The target is the divalent-cation tolerance protein CutA from Gammaproteobacteria.

Target sequence: MYQIVLCTCPSNEVANEIAEALVKQSIAACVNIISNVSSVYLWQGNIEKNVEVQLIIKSKAAIFKQLADTITQLHPYDVPEIIALDISKGNQDYLTWLDESIHTHD

Starting nanobody, numbered sequentially along the chain: QVQLQESGGGLVEAGGSLRLSCLGSGLTVGSISMGWFRQAPGKEREFVASIKKGTGYTNYADSVKGRFTISRDNAKNTVYLQMSSLKPEDTAVYYCAGLGPGPPSVWGQGTQVTVSS

Backbone model:
């Protein structure tokens, strides 16, 4: 099962470090880095807003545990946002490339 | 009862230094990861630096790397931000926050840093 994994980072430095680590270790085929994302949430009844960076990570379900562990080790938050979405369909040649880019054992 | 109180802000000339402090009450600053953020006029609040619980591993925004240092003194229940080589672009309200589960929380009141040219 091919997956897109979403991870929100506090800065470009963190995002680049994570993206490079995942690709160098063949845990992700490609990572998109989207800067200047505005994160809006509630804390104690107050709207909080921060500028963050969004990672879109192309990977496989079979390696998700290793992917999540690697992100958690590098990420400044105790429990970072790591959410997987299954890829239901894709360009066949692209998915073949994705599969060949990731090193898994069963 | 859980609070963070920032202090140490002020007016400083470009190239100068300041040390910000973040005192924890009702939480142990060593038990969660801690961060500094800042908000300049007309801009959204942005990440500056963090220090991870346990290991003490640090991260910095590119704009402050090499000039700012985050540290933690568990005995004083305090997190510090040592700022040097300050620039007018560093002018902002600086906030301390907890980096536990979910987005940053336990926000302090903030301390103003103004860097004059």
């Amino acid at each position: 099962m091919y997956q897109i994994v979403l991870c929100t980072c506090p800065s470009n430095e963190v995002a680049n470090e994570i993206a490079e680590a995942l690709v160098k270790q063949s845990i992700a085929a490609c990572v998109n880095i989207i800067s200047n994302v505005s994160s809006v949430y509630l804390w104690q009844g107050n709207i909080e807003k921060n500028v963050e960076v969004q990672l879109i990570i192309k990977s496989k379900a079979a390696i998700f545990k290793q992917l999540a562990d690697t992100i958690t080790q590098l990420h400044p938050y105790d429990v970072p946002e790591i959410i997987a979405l299954d890829i239901s369909k894709g360009n066949q040649d692209y998915l073949t490339w994705l599969d060949e880019s990731i090193h898994t054992h069963d | 009862q859980v609070q963070l109180q920032e202090s140490g802000g002020g007016l400083v000339e470009a190239g100068g230094s300041l040390r910000l402090s973040c005192l924890g009450s009702g939480l142990t600053v060593g038990s969660i990861s801690m961060g500094w953020f800042r908000q300049a006029p007309g801009k959204e609040r942005e990440f500056v630096a963090s220090i991870k619980k346990g290991t003490g591993y640090t991260n910095y925004a590119d704009s402050v790397k090499g000039r700012f240092t985050i540290s933690r003194d568990n005995a004083k229940n305090t997190v510090y931000l040592q700022m040097s080589s300050l620039k007018p672009e560093d002018t902002a309200v600086y906030y301390c926050a907890g980096l536990g589960p979910g987005p940053p929380s336990v926000w302090g009141q903030g301390t103003q840093v103004t860097v004059s040219s």

All structures and binding effects here are model predictions, and experiments might show otherwise.

The first mutant was P101->R, in the nanobody's CDR3, where the proline lay against the target's V79. It came out ahead in the prediction and became the template, the design on which further changes were made. The arginine kept the V79 contact, and neighbouring G102 gained a backbone hydrogen bond to that valine. No salt bridge appeared, so removing the proline may simply have let the loop settle better.

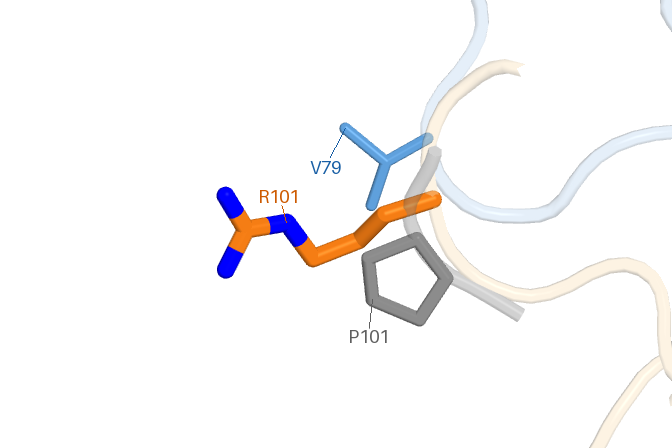
P101->R beside the target's V79, with the old side chain gray, the new one orange and target residues blue. Each close-up shows one of several predicted models, with close polar atoms joined by dashes; a bond that most other predictions lack is treated as absent in the text.

Next came S33->N + P104->D. In CDR1, S33 hydrogen-bonded to the target's D78 through both backbone and side chain, while in CDR3, P104 rested on the target's Y77 and made a backbone hydrogen bond to Y41. The prediction put this mutant behind the template. N33 bonded to the backbone of the target's P76 instead, and D104 moved to its W43. Giving up both sets of original contacts probably cost more than the replacements returned.

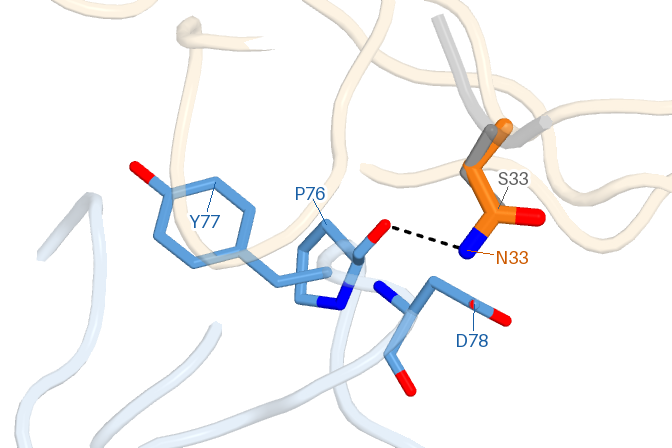
S33->N with the target's P76, Y77 and D78.

L99->Y + P103->R altered two CDR3 residues. L99 sat against the target's P76 and Y77, with a backbone hydrogen bond to D78, and P103 touched its Y41. This pair fell far behind in the prediction. No reliable binding arrangement emerged, so contacts could not explain the loss, though tyrosine may have been too bulky for the leucine's place.

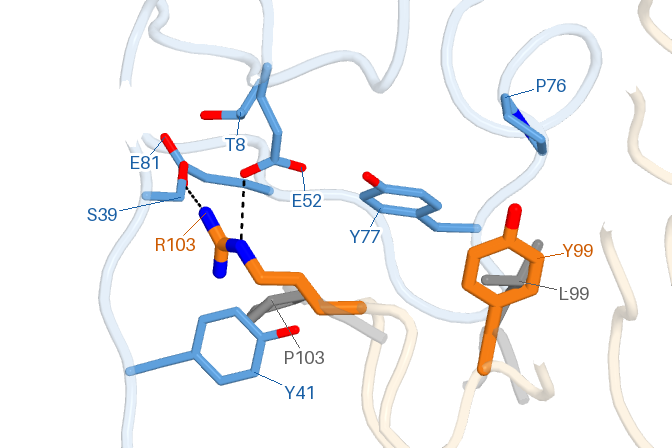
L99->Y + P103->R among target residues including Y41, E52, P76 and Y77.

L99->V shortened that same leucine beside the target's P76 and Y77. The mutant came out about level, and the template stayed. Valine retained Y77 and the backbone bond to D78 but no longer reached P76, suggesting that a smaller hydrophobic residue could do most of the job in this version of the loop.

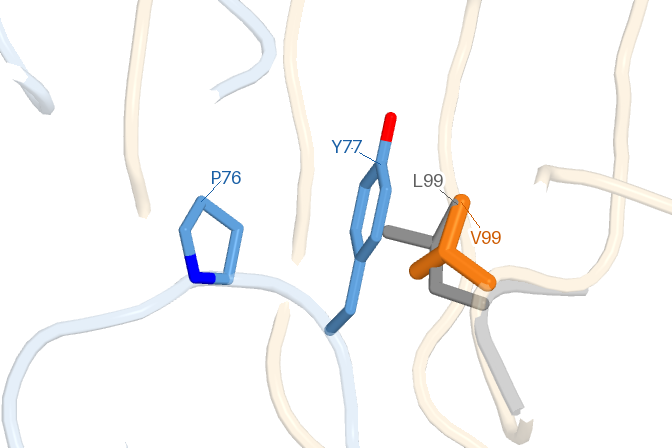
L99->V next to the target's P76 and Y77.

In CDR2, K53->L + Y57->K replaced a lysine that lay against the target's D78 and a tyrosine with no steady contact in the template. The mutant came out ahead in the prediction, and both changes were carried forward. K57 formed a salt bridge with the target's helix residue E17, to which the nanobody's N59 also gained a hydrogen bond, while L53 only grazed D78. Pairing a positive charge with E17 was the likeliest benefit, although neither change was tested alone.

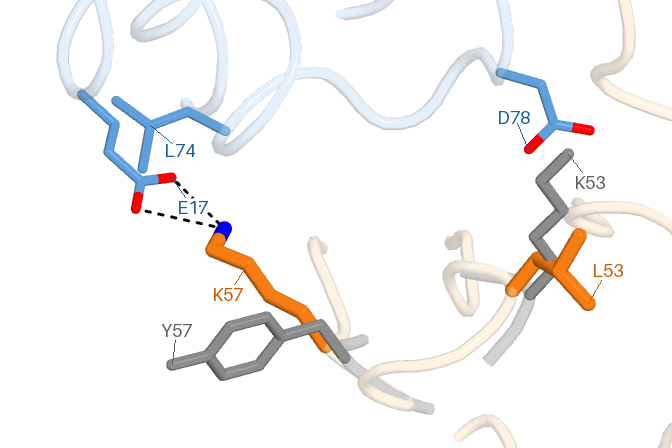
K53->L + Y57->K with the target's E17, L74 and D78.

R101->F + P103->Q changed the CDR3 residues touching the target's V79 and Y41, respectively. The prediction was essentially unchanged, and neither was kept. Both contacts survived and Q103 added a hydrogen bond to the target's E52, but the nanobody's G100 lost a backbone bond to D78. Gain and loss may have cancelled, and a charge at 101 did not appear essential.

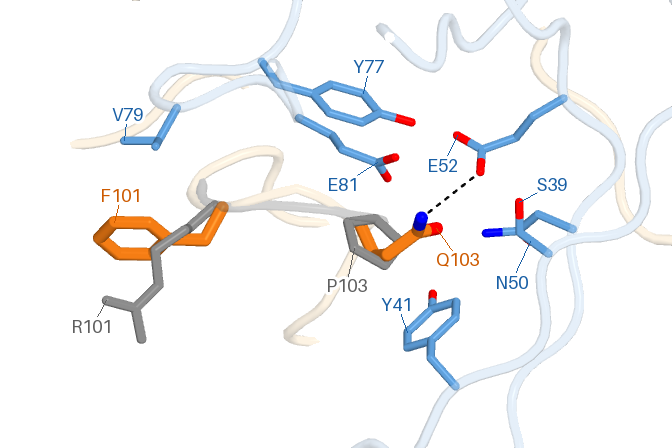
R101->F + P103->Q near target residues including Y41, E52 and V79.

G102->P + P103->R replaced a glycine whose backbone bonded to the target's V79 and the proline on its Y41. In the prediction this mutant moved ahead, becoming the new template. R103 still lay against Y41 and added a salt bridge to the target's E52, P102 packed against V79, and R101 reached W43. Several backbone hydrogen bonds were lost, but the charge pair and a possibly stiffer loop seemed to outweigh them. Since R103 was accommodated here, suspicion for the earlier L99->Y + P103->R result fell on the tyrosine.

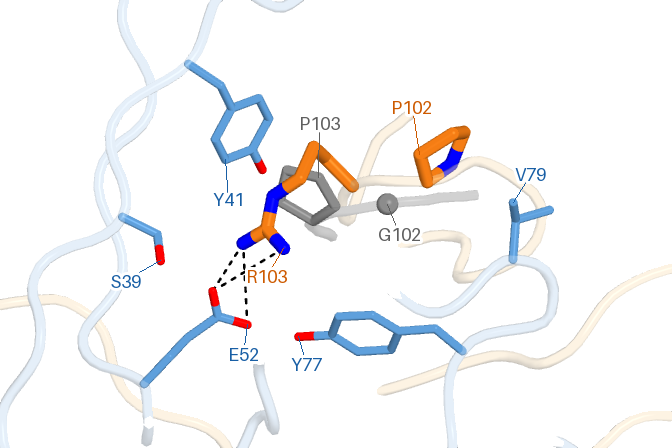
G102->P + P103->R with the target's S39, Y41, E52, Y77 and V79.

S33->T + P102->G altered the serine bonded to the target's D78 and the proline resting on its V79. It came out far behind in the prediction. T33 preserved both hydrogen bonds, but G102 hardly met the target, and the nanobody's L99 and R101 lost hold of P76 and W43, respectively. Glycine had served in earlier templates, so perhaps the loop needed proline's rigidity once P103 was gone. Threonine's extra methyl group could also have contributed.

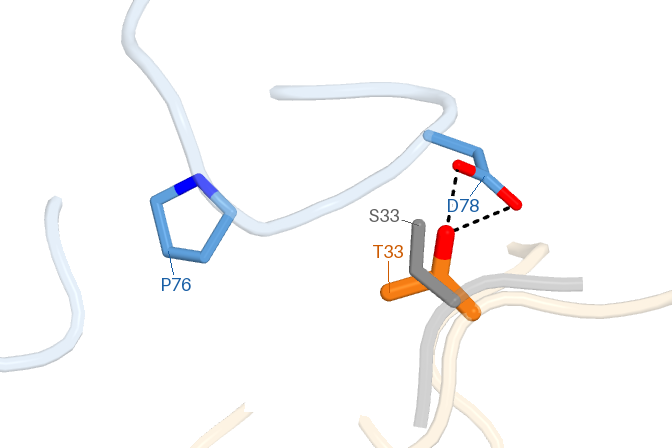
S33->T beside the target's P76 and D78.

L99->E + P104->S changed two residues that both leaned on the target's Y77. The prediction placed the mutant far behind, with no dependable pose to inspect. Plausibly, a negative charge was unwelcome against the target's P76 and Y77 rings and close to its acidic D78, while serine may have loosened the loop.

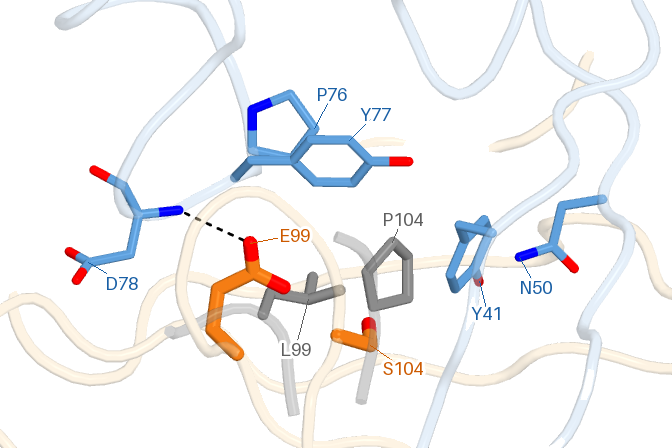
L99->E + P104->S with target residues including Y41, P76, Y77 and D78.

K57->Y + L99->Y exchanged the lysine paired with the target's E17 and the leucine on its P76 and Y77. This mutant also trailed far behind in the prediction, and its placement was uncertain. Earlier designs had docked with Y57, which made crowding at 99 the likelier cause, perhaps compounded by removing the charge opposite E17.

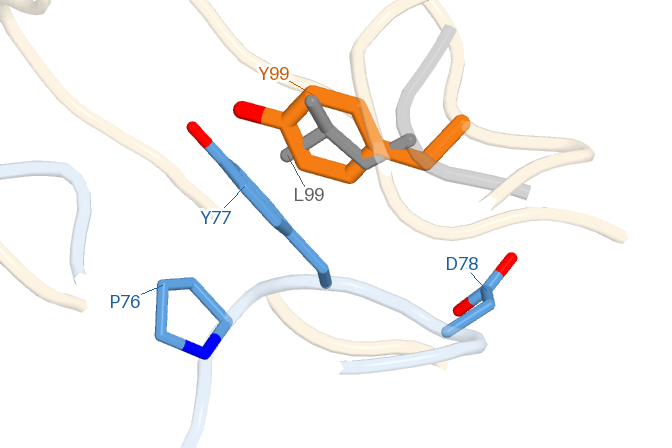
L99->Y by the target's P76, Y77 and D78.

L99->Y + P104->V again replaced both residues lying on the target's Y77. The predicted result was far behind the template, without a trustworthy complex. Tyrosine at 99 had now accompanied this outcome with three different partner changes, a strong hint that its ring did not fit, though it was never tried alone.

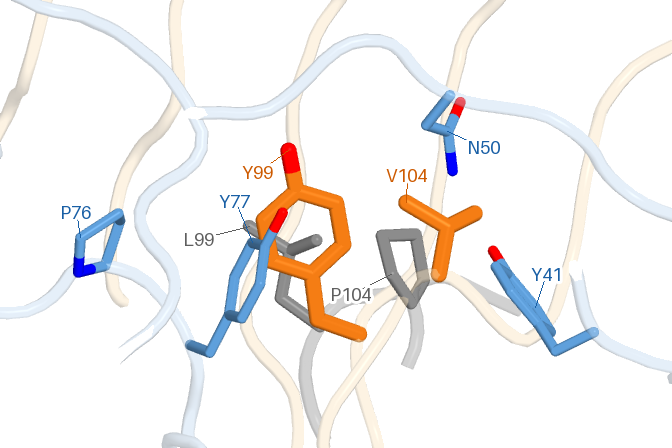
L99->Y + P104->V with the target's Y41, N50, P76 and Y77.

L99->I changed only the branching of the side chain against the target's P76 and Y77. It came out far behind in the prediction. Isoleucine kept all the leucine's contacts, yet the nanobody's framework residue W107 lost its hydrogen bond to the target's Y41 and its packing on W43. A small shape difference may have shifted the loop, but the contacts did not fully explain so large a drop. Valine, similarly branched, had been tolerated, though it is smaller and was tried on an earlier template.

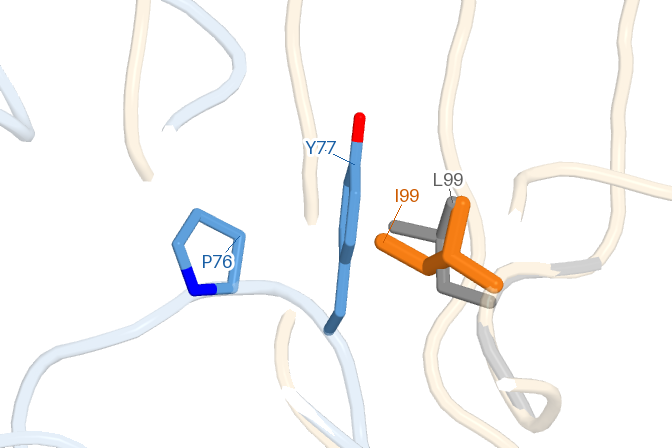
L99->I against the target's P76 and Y77.

S33->A + R103->G removed the hydroxyl bonded to the target's D78 and the arginine that engaged its Y41 and E52. The mutant dropped far behind in the prediction. A33 retained only the backbone bond, G103 merely brushed the target's Y77, and the nanobody's E44 lost a salt bridge with the target's K49. Both trimmed side chains had probably been useful, but their shares could not be separated.

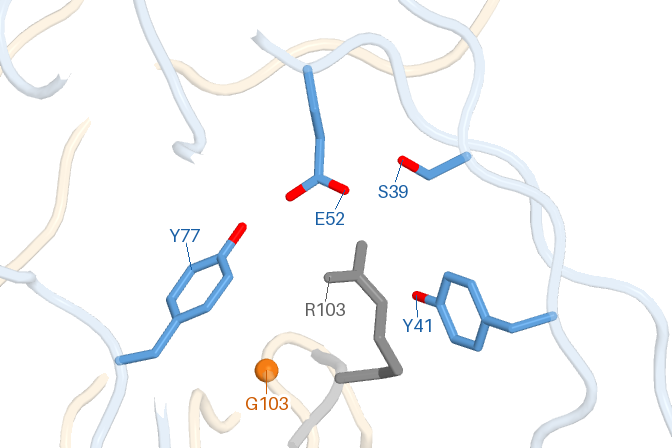
R103->G with the target's S39, Y41, E52 and Y77.

P104->I + S105->P replaced the proline on the target's Y41 and Y77 and the serine on its W43. The prediction left this pair far behind. I104 packed against Y41 and W43 but lacked the backbone bond and the Y77 contact, and P105 made only glancing contact. The nanobody's R103 left Y41 and picked up the target's S39 and E81. Moving the proline along by one position probably reshaped the loop, and the new polar contacts did not compensate.

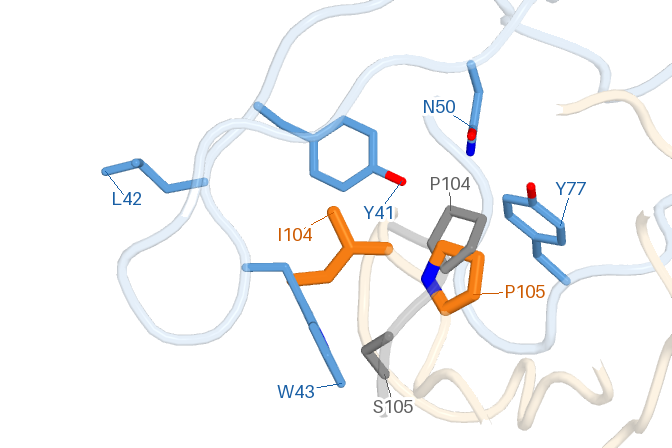
P104->I + S105->P near target residues including Y41, W43 and Y77.

S50->N + P104->D combined a change to a CDR2 serine that scarcely reached the target's P76 with one to the proline on its Y41 and Y77. It came out far behind in the prediction. The new asparagine packed on P76, but the nanobody's N59 lost that contact. D104 held nothing steadily, and R101 and S105 both let go of the target's W43. As before, aspartate seemed a poor substitute for proline on this aromatic surface.

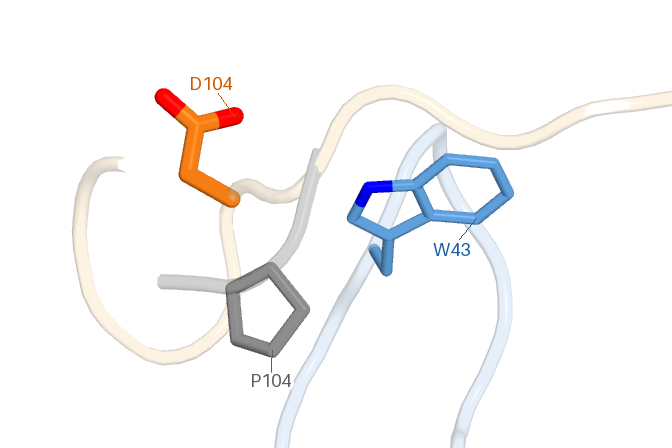
P104->D near the target's W43, with the old binder laid onto the new pose.

S33->Y + N59->Y replaced the serine bonded to the target's D78 and the CDR2 asparagine nestled against its V14 and P76. This mutant landed far behind in the prediction. With no convincing pose, the cause remained open, though either large ring could have crowded a site that had held a small polar residue.

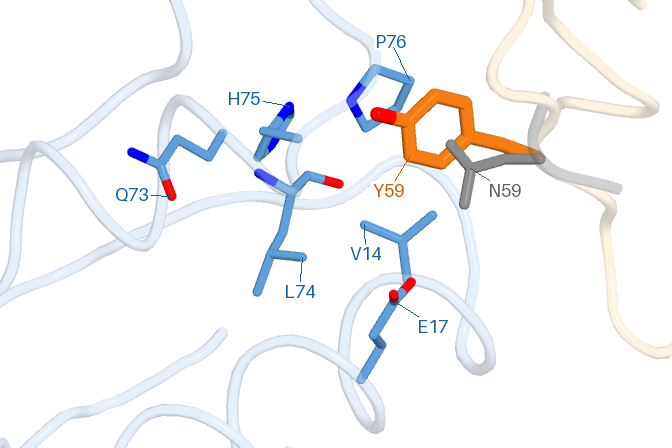
N59->Y among target residues including V14, E17 and P76.

The best design overall carried K53->L + Y57->K + P101->R + G102->P + P103->R. It came out far ahead of the starting nanobody in the prediction, with a confidently modelled interface.

Final sequence: QVQLQESGGGLVEAGGSLRLSCLGSGLTVGSISMGWFRQAPGKEREFVASIKLGTGKTNYADSVKGRFTISRDNAKNTVYLQMSSLKPEDTAVYYCAGLGRPRPSVWGQGTQVTVSS

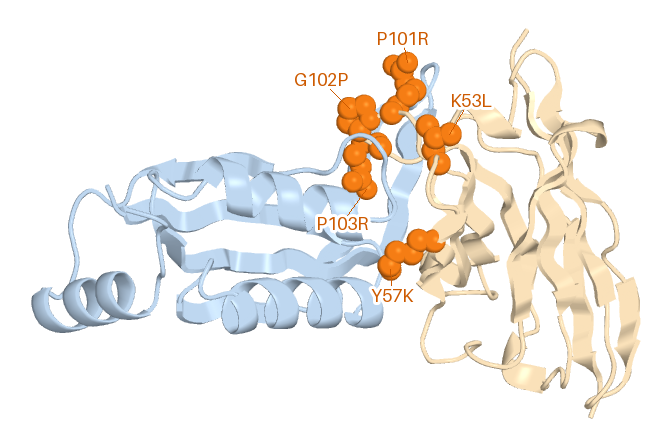
The whole final complex, with the target pale blue, the nanobody pale orange and side chains that differ from the start as orange spheres.

For this target, the predictions favored long, positively charged side chains facing its glutamates, with the binder's K57 opposite E17 and R103 opposite E52. Along the target's loop from P76 to V79, they favored a close fit: a small hydrogen-bonding serine at binder position 33 for D78, leucine at 99 for P76 and Y77, a modest polar residue at 59, and proline at 102 for V79. Position 101 appeared more permissive, accepting arginine or phenylalanine.

The target's aromatic Y41 and W43 were covered by the binder's R101 and the stretch from R103 to W107, where every mutant that replaced P104 fell behind. Framework residues E44, R45 and F47 and CDR2's K52 also held the target in the final model, but were never varied.

The predictions argued against tyrosine, glutamate or even isoleucine at 99, large rings at 33 or 59, aspartate at 104, and glycine at 102 or 103 in the final loop. Most of these warnings came from paired changes and are therefore tentative. An added charge pair was not enough by itself, since R103 gained one with the target's E81 in several mutants that fell far behind. New contacts were favored when the packing around the target's Y41, W43 and Y77 stayed intact.